The target is holo-[acyl-carrier-protein] synthase from Bacteroidota: MIISIGCDLVEHKVSQKLDWEKDTNVQNRIFSLKELQLYSETKQLRFLSGRFAAKEAILKCLSIGMEDGISLTDIEILQTANGSPYINLNRKPLQLSNELGIIRWHISITHSSSFSQAFVIGEGL

The starting design is a 65-residue minibinder: NIDKIKTAEEFRKLLKKYIDRFKKDPSPNTDYYLFKIIEAMVDRIDDKEFEELFDEIADEFKALQ

Computed backbone of the complex, before any changes:
Amino acid sequence: MIISIGCDLVEHKVSQKLDWEKDTNVQNRIFSLKELQLYSETKQLRFLSGRFAAKEAILKCLSIGMEDGISLTDIEILQTANGSPYINLNRKPLQLSNELGIIRWHISITHSSSFSQAFVIGEGL
Amino acid sequence: NIDKIKTAEEFRKLLKKYIDRFKKDPSPNTDYYLFKIIEAMVDRIDDKEFEELFDEIADEFKALQ
């Protein structure tokens, strides 16, 4: 059964203004090493903006705002061998997901020239 | 509360307060909060006001990096 749905949109102008494409310090604080390894294959801003939109959509599913003890690096948007995105949660996000009874996550990410958008579904029994 | 802020002057006060707080007590989520502030500015104030405000604080942004 569907427990929660999250959706978020990120305008590339915002991540561009904050220099996410080039600033490795910002990259390391928001994205995990695994996500940045995937990013390194194309180094496109829309890759980072899409993953950030997905992280925000997941936070909406978990009914949380940012608080002390939440790290965005614990919400990973990884890739199968075929390039399809999938969600991996660690630490606090994983704990909250389990408390809600979510056993499976679904994700879709889309882009235009101006924005990235993510849709996520938390599914339980 | 960022949800109620609508003017460039209100954003200037919020942004300065956030930067000063992070200089004294850095949070691992600094980039998330700054992203949300900039996102709200892009949405709620015109492009000219946004660019002027961002230019005024650009050196303080660099200090957080």

The site is largely helical. The target offers a hydrophobic patch of Val10, Val14, Leu18, Trp20 and Phe52, with Val26, Ile30, Met66 and Leu72 alongside, and charged residues including Lys13, Lys17, Arg29 and Glu56. The binder lays its second helix across this surface, while its third helix meets the two lysines. All the structures and effects on binding described here are computed by a prediction model, and none is measured in the laboratory.

We begin with A58W, in the binder's third helix, where the alanine makes no steady contact with the target. The change is predicted to be helpful, and this variant becomes the parent sequence. Trp58 packs against the target's Leu18, probably because the large indole spans a gap that a methyl group cannot. Elsewhere, the binder's Asp31 stops packing on the target's Arg29 but keeps its salt bridge to it.

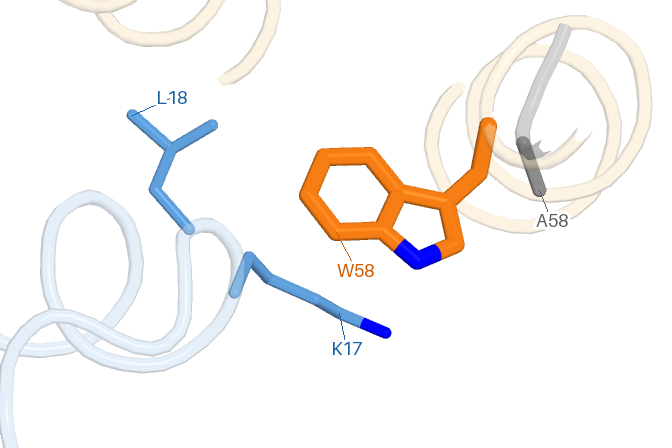
A58W beside the target's Lys17 and Leu18, with the old side chain in gray, the new one in orange and target residues in blue. These views use one predicted model apiece and draw its polar contacts as dashes; the text counts only contacts that most of the models share.

I38N+D43E alters the second helix, where Ile38 rests on the target's Val14 and Asp43 lies near the like-charged target residue Glu11. The variant comes out far behind in the prediction and is dropped. The model cannot place it reliably, so there are no new contacts to read. A polar amide may suit the hydrophobic patch poorly, and glutamate retains the unfavorable charge, but the two effects cannot be separated.

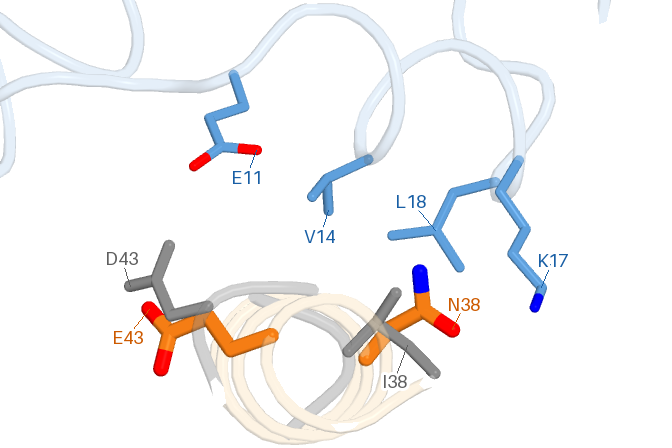
I38N+D43E with the target's Glu11, Val14, Lys17 and Leu18.

D31P, near the start of the second helix, replaces an aspartate that touches the target's Val26 and Ile30 and pairs with its Arg29. The predicted effect is positive, and the proline is kept. Its ring packs against all of those residues, and the binder's Gln65 settles against Val26. Proline often fits well in the first turn of a helix, so a stiffer backbone and nonpolar packing plausibly outweigh the lost salt bridge.

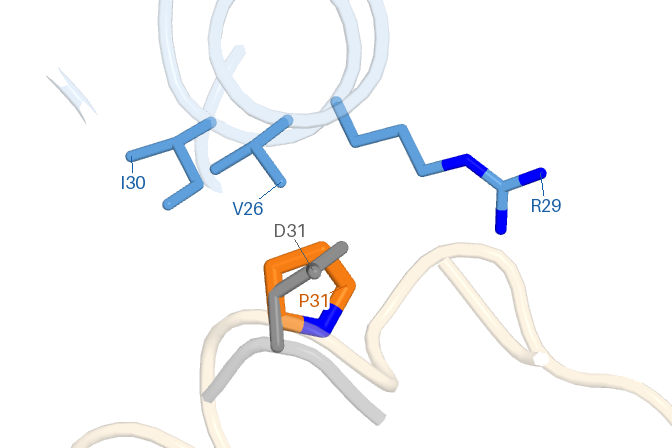
D31P with the target's Val26, Arg29 and Ile30.

In A8K+V42H, Ala8 of the first helix has no lasting target contact, while Val42 of the second lies against the target's Lys13 and Val14. This pair comes out ahead in the prediction, and both changes enter the parent sequence. His42 keeps the valine's contacts and also packs on and hydrogen-bonds to the target's Glu11. Lys13 meanwhile switches its salt bridge from the binder's Asp47 to Glu51. Lys8 stays clear of the target, which makes histidine the likelier contributor, though neither change is tested alone.

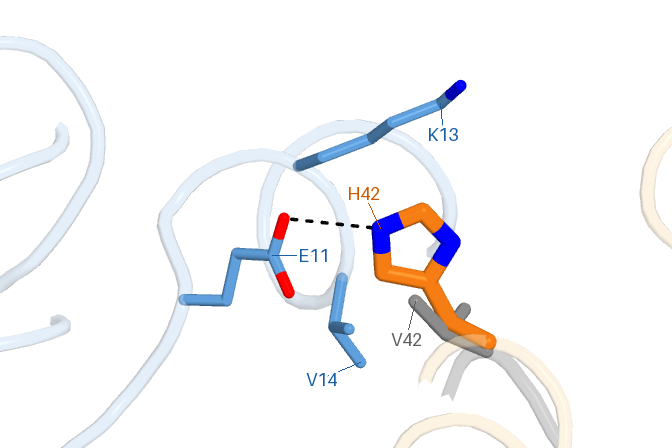
V42H with the target's Glu11, Lys13 and Val14.

D3E+T30F combines an N-terminal loop residue that is off the interface with a second-helix threonine that only grazes the target's Arg29. It is predicted to be harmless but no improvement, so the parent sequence stands. Neither new side chain engages the target. The binder's Leu34 and Phe54 gain packing on the target's Leu18, while the binder's His42 and Gln65 lose it on Glu11 and Val26 respectively, perhaps an even trade.

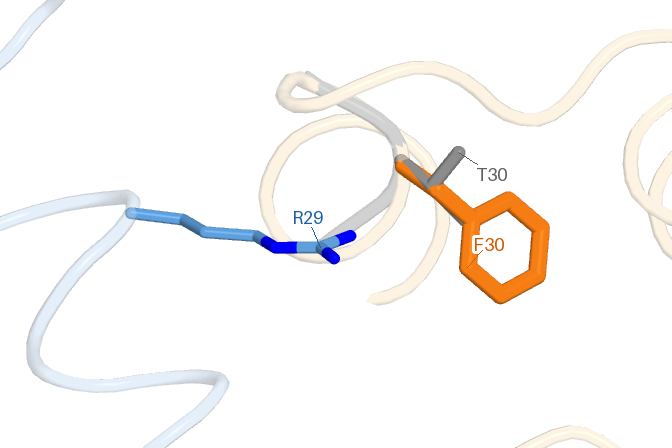
T30F with the target's Arg29.

P28A changes a proline in the loop before the second helix, again just brushing the target's Arg29. The prediction puts this variant behind, and the proline stays. Ala28 makes no steady contact, the binder's His42 stops packing on the target's Glu11 and Val14, and the binder's Gln65 slips off Val26. Such distant losses suggest that the proline shapes the loop and thereby positions the helix.

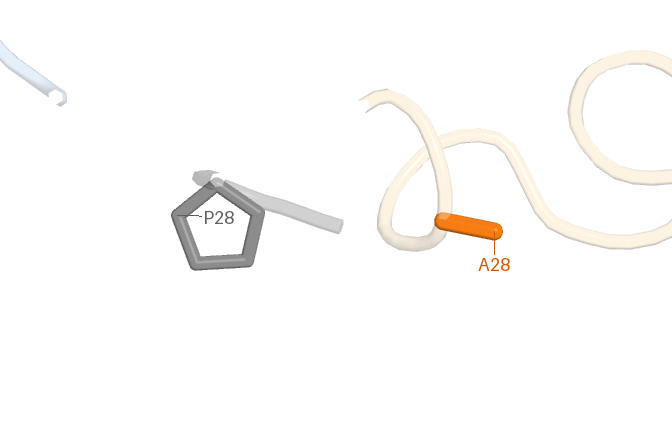
P28A, with the old binder laid onto the new pose and no target residue near enough to be drawn.

F22G+F54V shrinks two aromatic residues: Phe22 in the first helix, which does not touch the target, and Phe54 in the third, which packs on the target's Lys17. The predicted effect is strongly negative, and neither change is kept. Val54 still reaches Lys17, and the binder's Trp58 now does too, so the contacts do not explain the drop. Damage to the binder's own fold is plausible, since glycine both removes bulk and weakens helices.

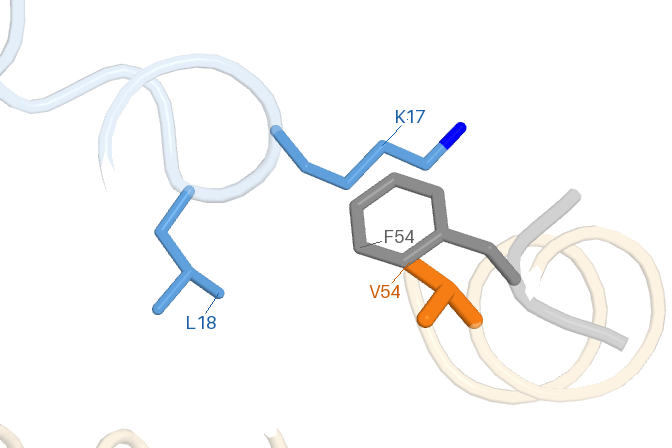
F54V, from F22G+F54V, with the target's Lys17 and Leu18.

N1G+F54V pairs the same replacement of Phe54, on the target's Lys17, with a change to the first residue, which lies away from the interface. This is predicted to be harmful, though less severely, and is set aside. Gly1 touches nothing on the target and Val54 keeps Lys17. Suspicion falls on the shared valine, which offers less surface and favors helices less than phenylalanine does. The steeper drop before may reflect Gly22.

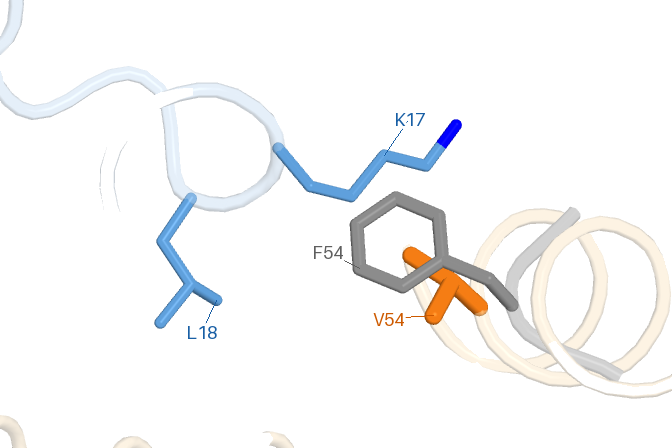
F54V, from N1G+F54V, with the target's Lys17 and Leu18.

T30F alone revisits the threonine at the fringe of the target's Arg29. The prediction comes out level, leaving the parent sequence unchanged. Phe30 finds no partner, the binder's Leu34 and Phe54 again pick up the target's Leu18, and the binder's His42 loses its packing on Glu11. A large hydrophobic group seems to earn nothing where it has no target surface to cover.

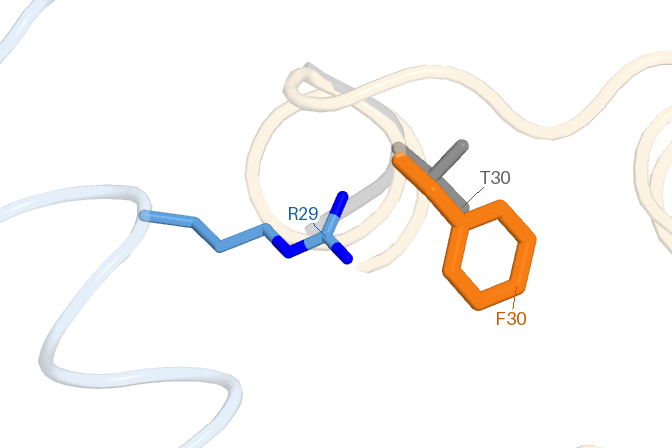
T30F as a single change, with the target's Arg29.

Q65N shortens the binder's C-terminal residue, which at this stage hydrogen-bonds to the backbone of the target's Leu18 and packs on its Val26. The predicted effect is neutral, and glutamine is retained. Asn65 holds Val26 but loses the hydrogen bond, presumably because it is a methylene shorter, and the binder's His42 no longer packs on the target's Glu11. Neither loss appears to matter much in this background.

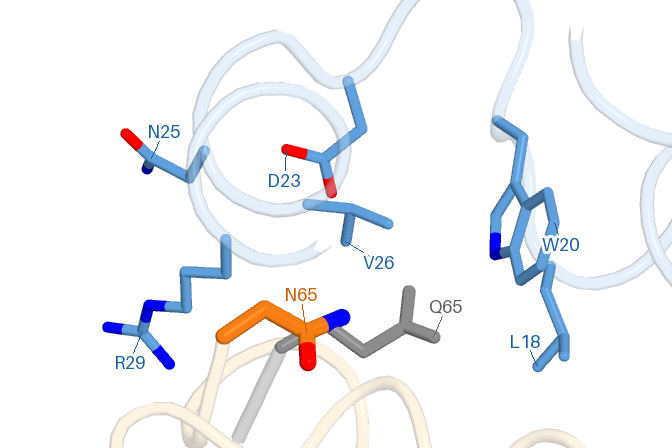
Q65N with the target's Leu18, Trp20, Asp23, Asn25, Val26 and Arg29.

Y33F+Q65N repeats that change to Gln65, with its Leu18 and Val26 contacts, and removes the hydroxyl from Tyr33, a second-helix residue lying on the target's Met66. The variant is neither ahead nor behind in the prediction and is not adopted. Phe33 still packs on Met66, suggesting that the ring is what matters. Asn65 again keeps Val26 without the Leu18 bond, and adds a backbone hydrogen bond to the target's Arg29.

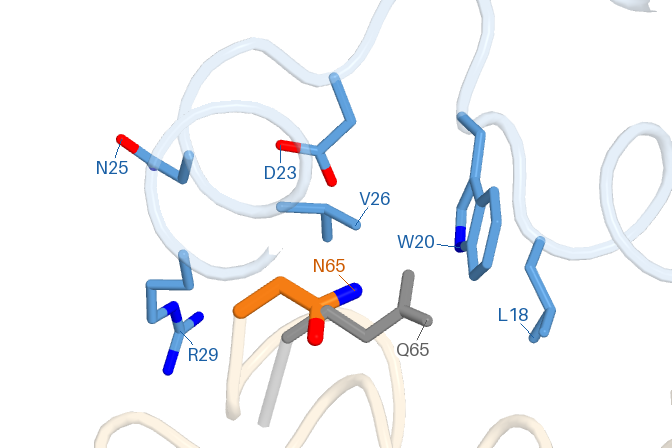
Q65N, from Y33F+Q65N, with the target's Leu18, Trp20, Asp23, Asn25, Val26 and Arg29.

I38R+Q65D puts charges in place of Ile38, now against the target's Val14 and Leu18, and Gln65, which meets the target's Leu18 and Val26. It is predicted to be very harmful and is discarded. No dependable binding arrangement emerges. Arginine could be both too long and too polar for the hydrophobic patch, and aspartate could be repelled by the target's nearby Asp23. Either or both may be responsible.

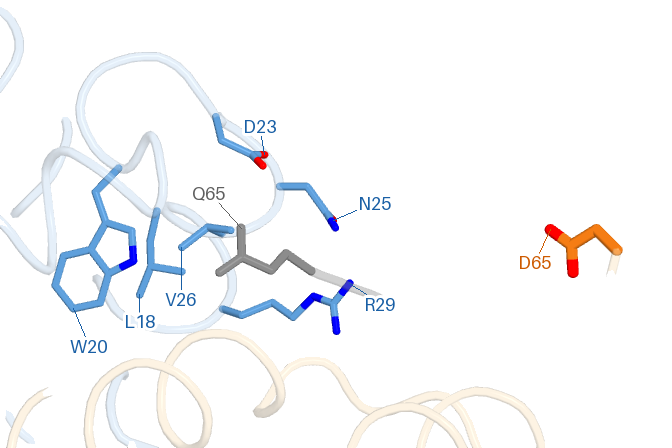
Q65D, with the variant laid onto the earlier design's pose, near the target's Leu18, Trp20, Asp23, Asn25, Val26 and Arg29.

I38A+I45L trims the same Ile38 on the target's Val14 and Leu18, and exchanges Ile45, a loop residue with no steady target contact. The prediction puts it ahead, making it the new parent sequence. Ala38 keeps only Leu18, and Leu45 remains off the interface. However, the binder's Phe54 gains the target's Leu18, Trp58 reaches its Asp19, and Gln65 hydrogen-bonds to its Asp23. A small nonpolar residue at 38 may let the third helix seat more closely, although Leu45 could contribute through the fold.

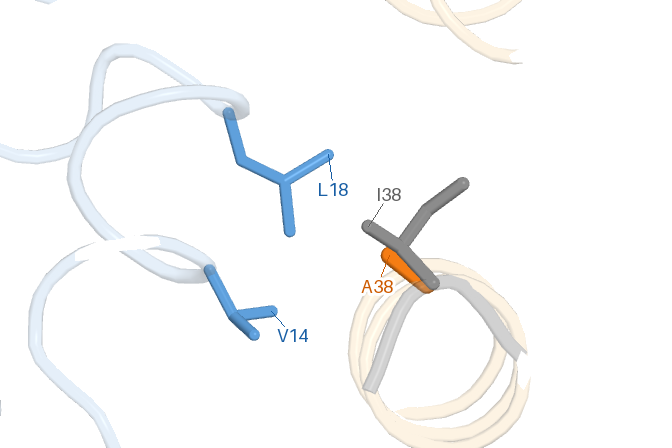
I38A with the target's Val14 and Leu18.

I19V+Q65N changes Ile19, a first-helix residue out of contact with the target, together with Gln65. That glutamine now hydrogen-bonds to the target's Leu18 backbone and Asp23, packs on Val26, and uses its own backbone to bond to Arg29. The predicted effect is negative, so the parent sequence holds. Val19 stays off the target, Asn65 keeps everything except the Leu18 bond, and the binder's Phe35 loses the target's Ser15. Shorter reach at the terminus or looser internal packing could account for it.

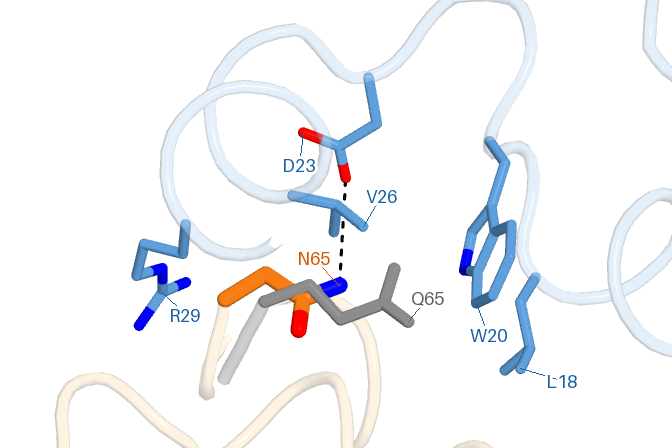
Q65N, from I19V+Q65N, with the target's Leu18, Trp20, Asp23, Val26 and Arg29.

Q65N by itself tests that same network around the target's Leu18, Asp23, Val26 and Arg29. It comes out behind in the prediction and is not kept. Asn65 retains Val26 and Arg29 but bonds to neither Leu18 nor Asp23. A change that was neutral earlier now carries a cost, probably because this parent sequence makes fuller use of glutamine's length.

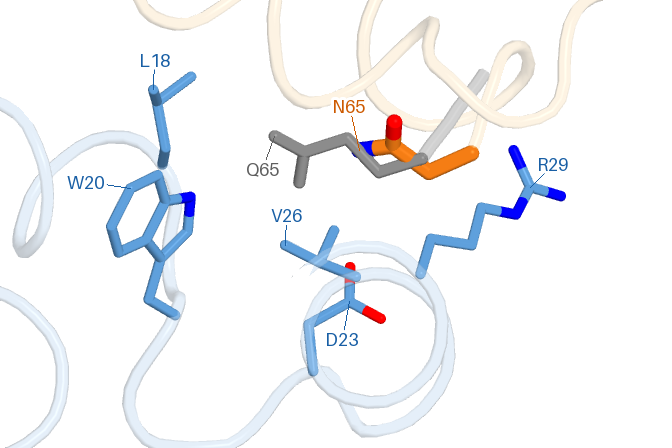
Q65N as a single change, with the target's Leu18, Trp20, Asp23, Val26 and Arg29.

F54V alone removes a ring that now covers the target's Leu18 as well as Lys17. The change is predicted to be harmful, and phenylalanine stays. Val54 reaches only Lys17, and the binder's Gln65 loses its hydrogen bonds to the target's Leu18 and Asp23. The binder's Asp47, Glu51 and Asp55 rearrange around the target's lysines and form new salt bridges, evidently without compensating. Taken with the earlier valine variants, this suggests that the ring supports the third helix as well as covering the target.

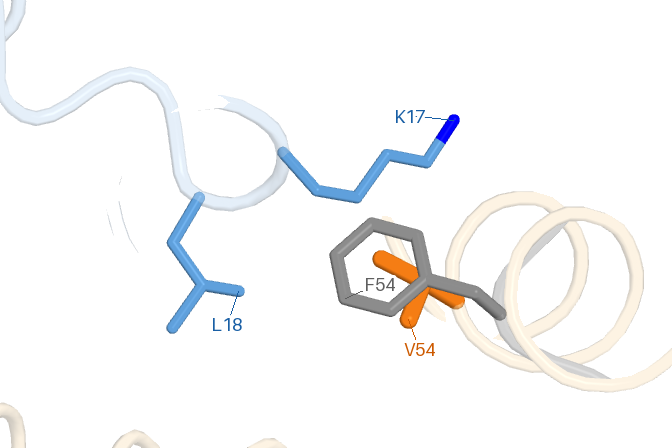
F54V as a single change, with the target's Lys17 and Leu18.

Y33M+Q65H replaces Tyr33, on the target's Met66, and Gln65, with its contacts to the target's Leu18, Asp23, Val26 and Arg29. The variant falls far behind in the prediction and is dropped. Met33 makes no steady contact, and the binder's Asn29 loses its hydrogen bond to the backbone of the target's Ile70. His65 packs on and hydrogen-bonds to Asp23 but gives up the other partners. Two separate anchors seem to loosen together, so the loss cannot be assigned to either change.

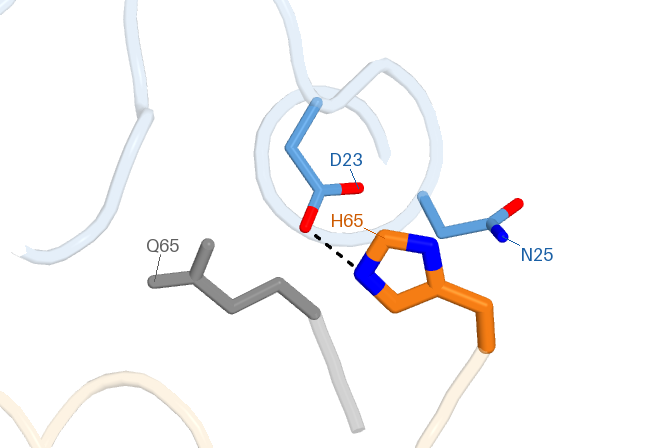
Q65H, with the old binder laid onto the new pose, beside the target's Asp23 and Asn25.

The best design overall carries A8K+D31P+I38A+V42H+I45L+A58W and comes out far ahead of the start, with a confidently predicted interface: NIDKIKTKEEFRKLLKKYIDRFKKDPSPNTPYYLFKIAEAMHDRLDDKEFEELFDEIWDEFKALQ

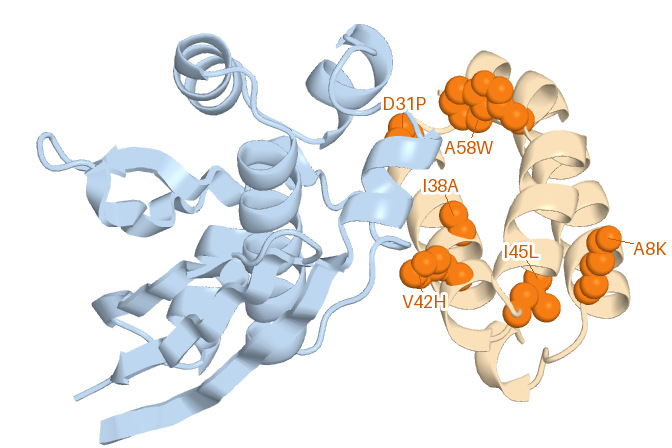
The final complex, with the target in pale blue, the binder in pale orange and side chains that differ from the start as orange spheres.

For this target, the predictions favor a binder that covers the hydrophobic patch with aromatic rings. The binder's Phe35 lies at its center, Phe54, Trp58 and Phe61 gather around the target's Leu18, and Tyr32 packs on the target's Phe52, Met66 and Leu72 while hydrogen-bonding to Glu56. Of these, positions 32, 35 and 61 are never varied, so their importance is inferred from contacts. The favored designs also have a small nonpolar residue at 38, tyrosine or phenylalanine at 33 against the target's Met66, and prolines at 28 and 31 near its Arg29.

Around the rim, the predictions favor polar side chains that reach their partners: the binder's His42 near the target's Glu11, and Gln65 at the target's Asp23 and Leu18 backbone. The binder's Lys36, Glu51 and Lys62, also never varied, pair with the target's Glu56, its Lys13 and Lys17, and its Asp19 respectively. The modelled results argue against valine at 54, alanine at 28 and a shortened Gln65 once its hydrogen bonds are in place. On the weaker evidence of paired changes, they also discourage polar or charged residues at 38, methionine at 33, aspartate or histidine at 65, and glycine at 22.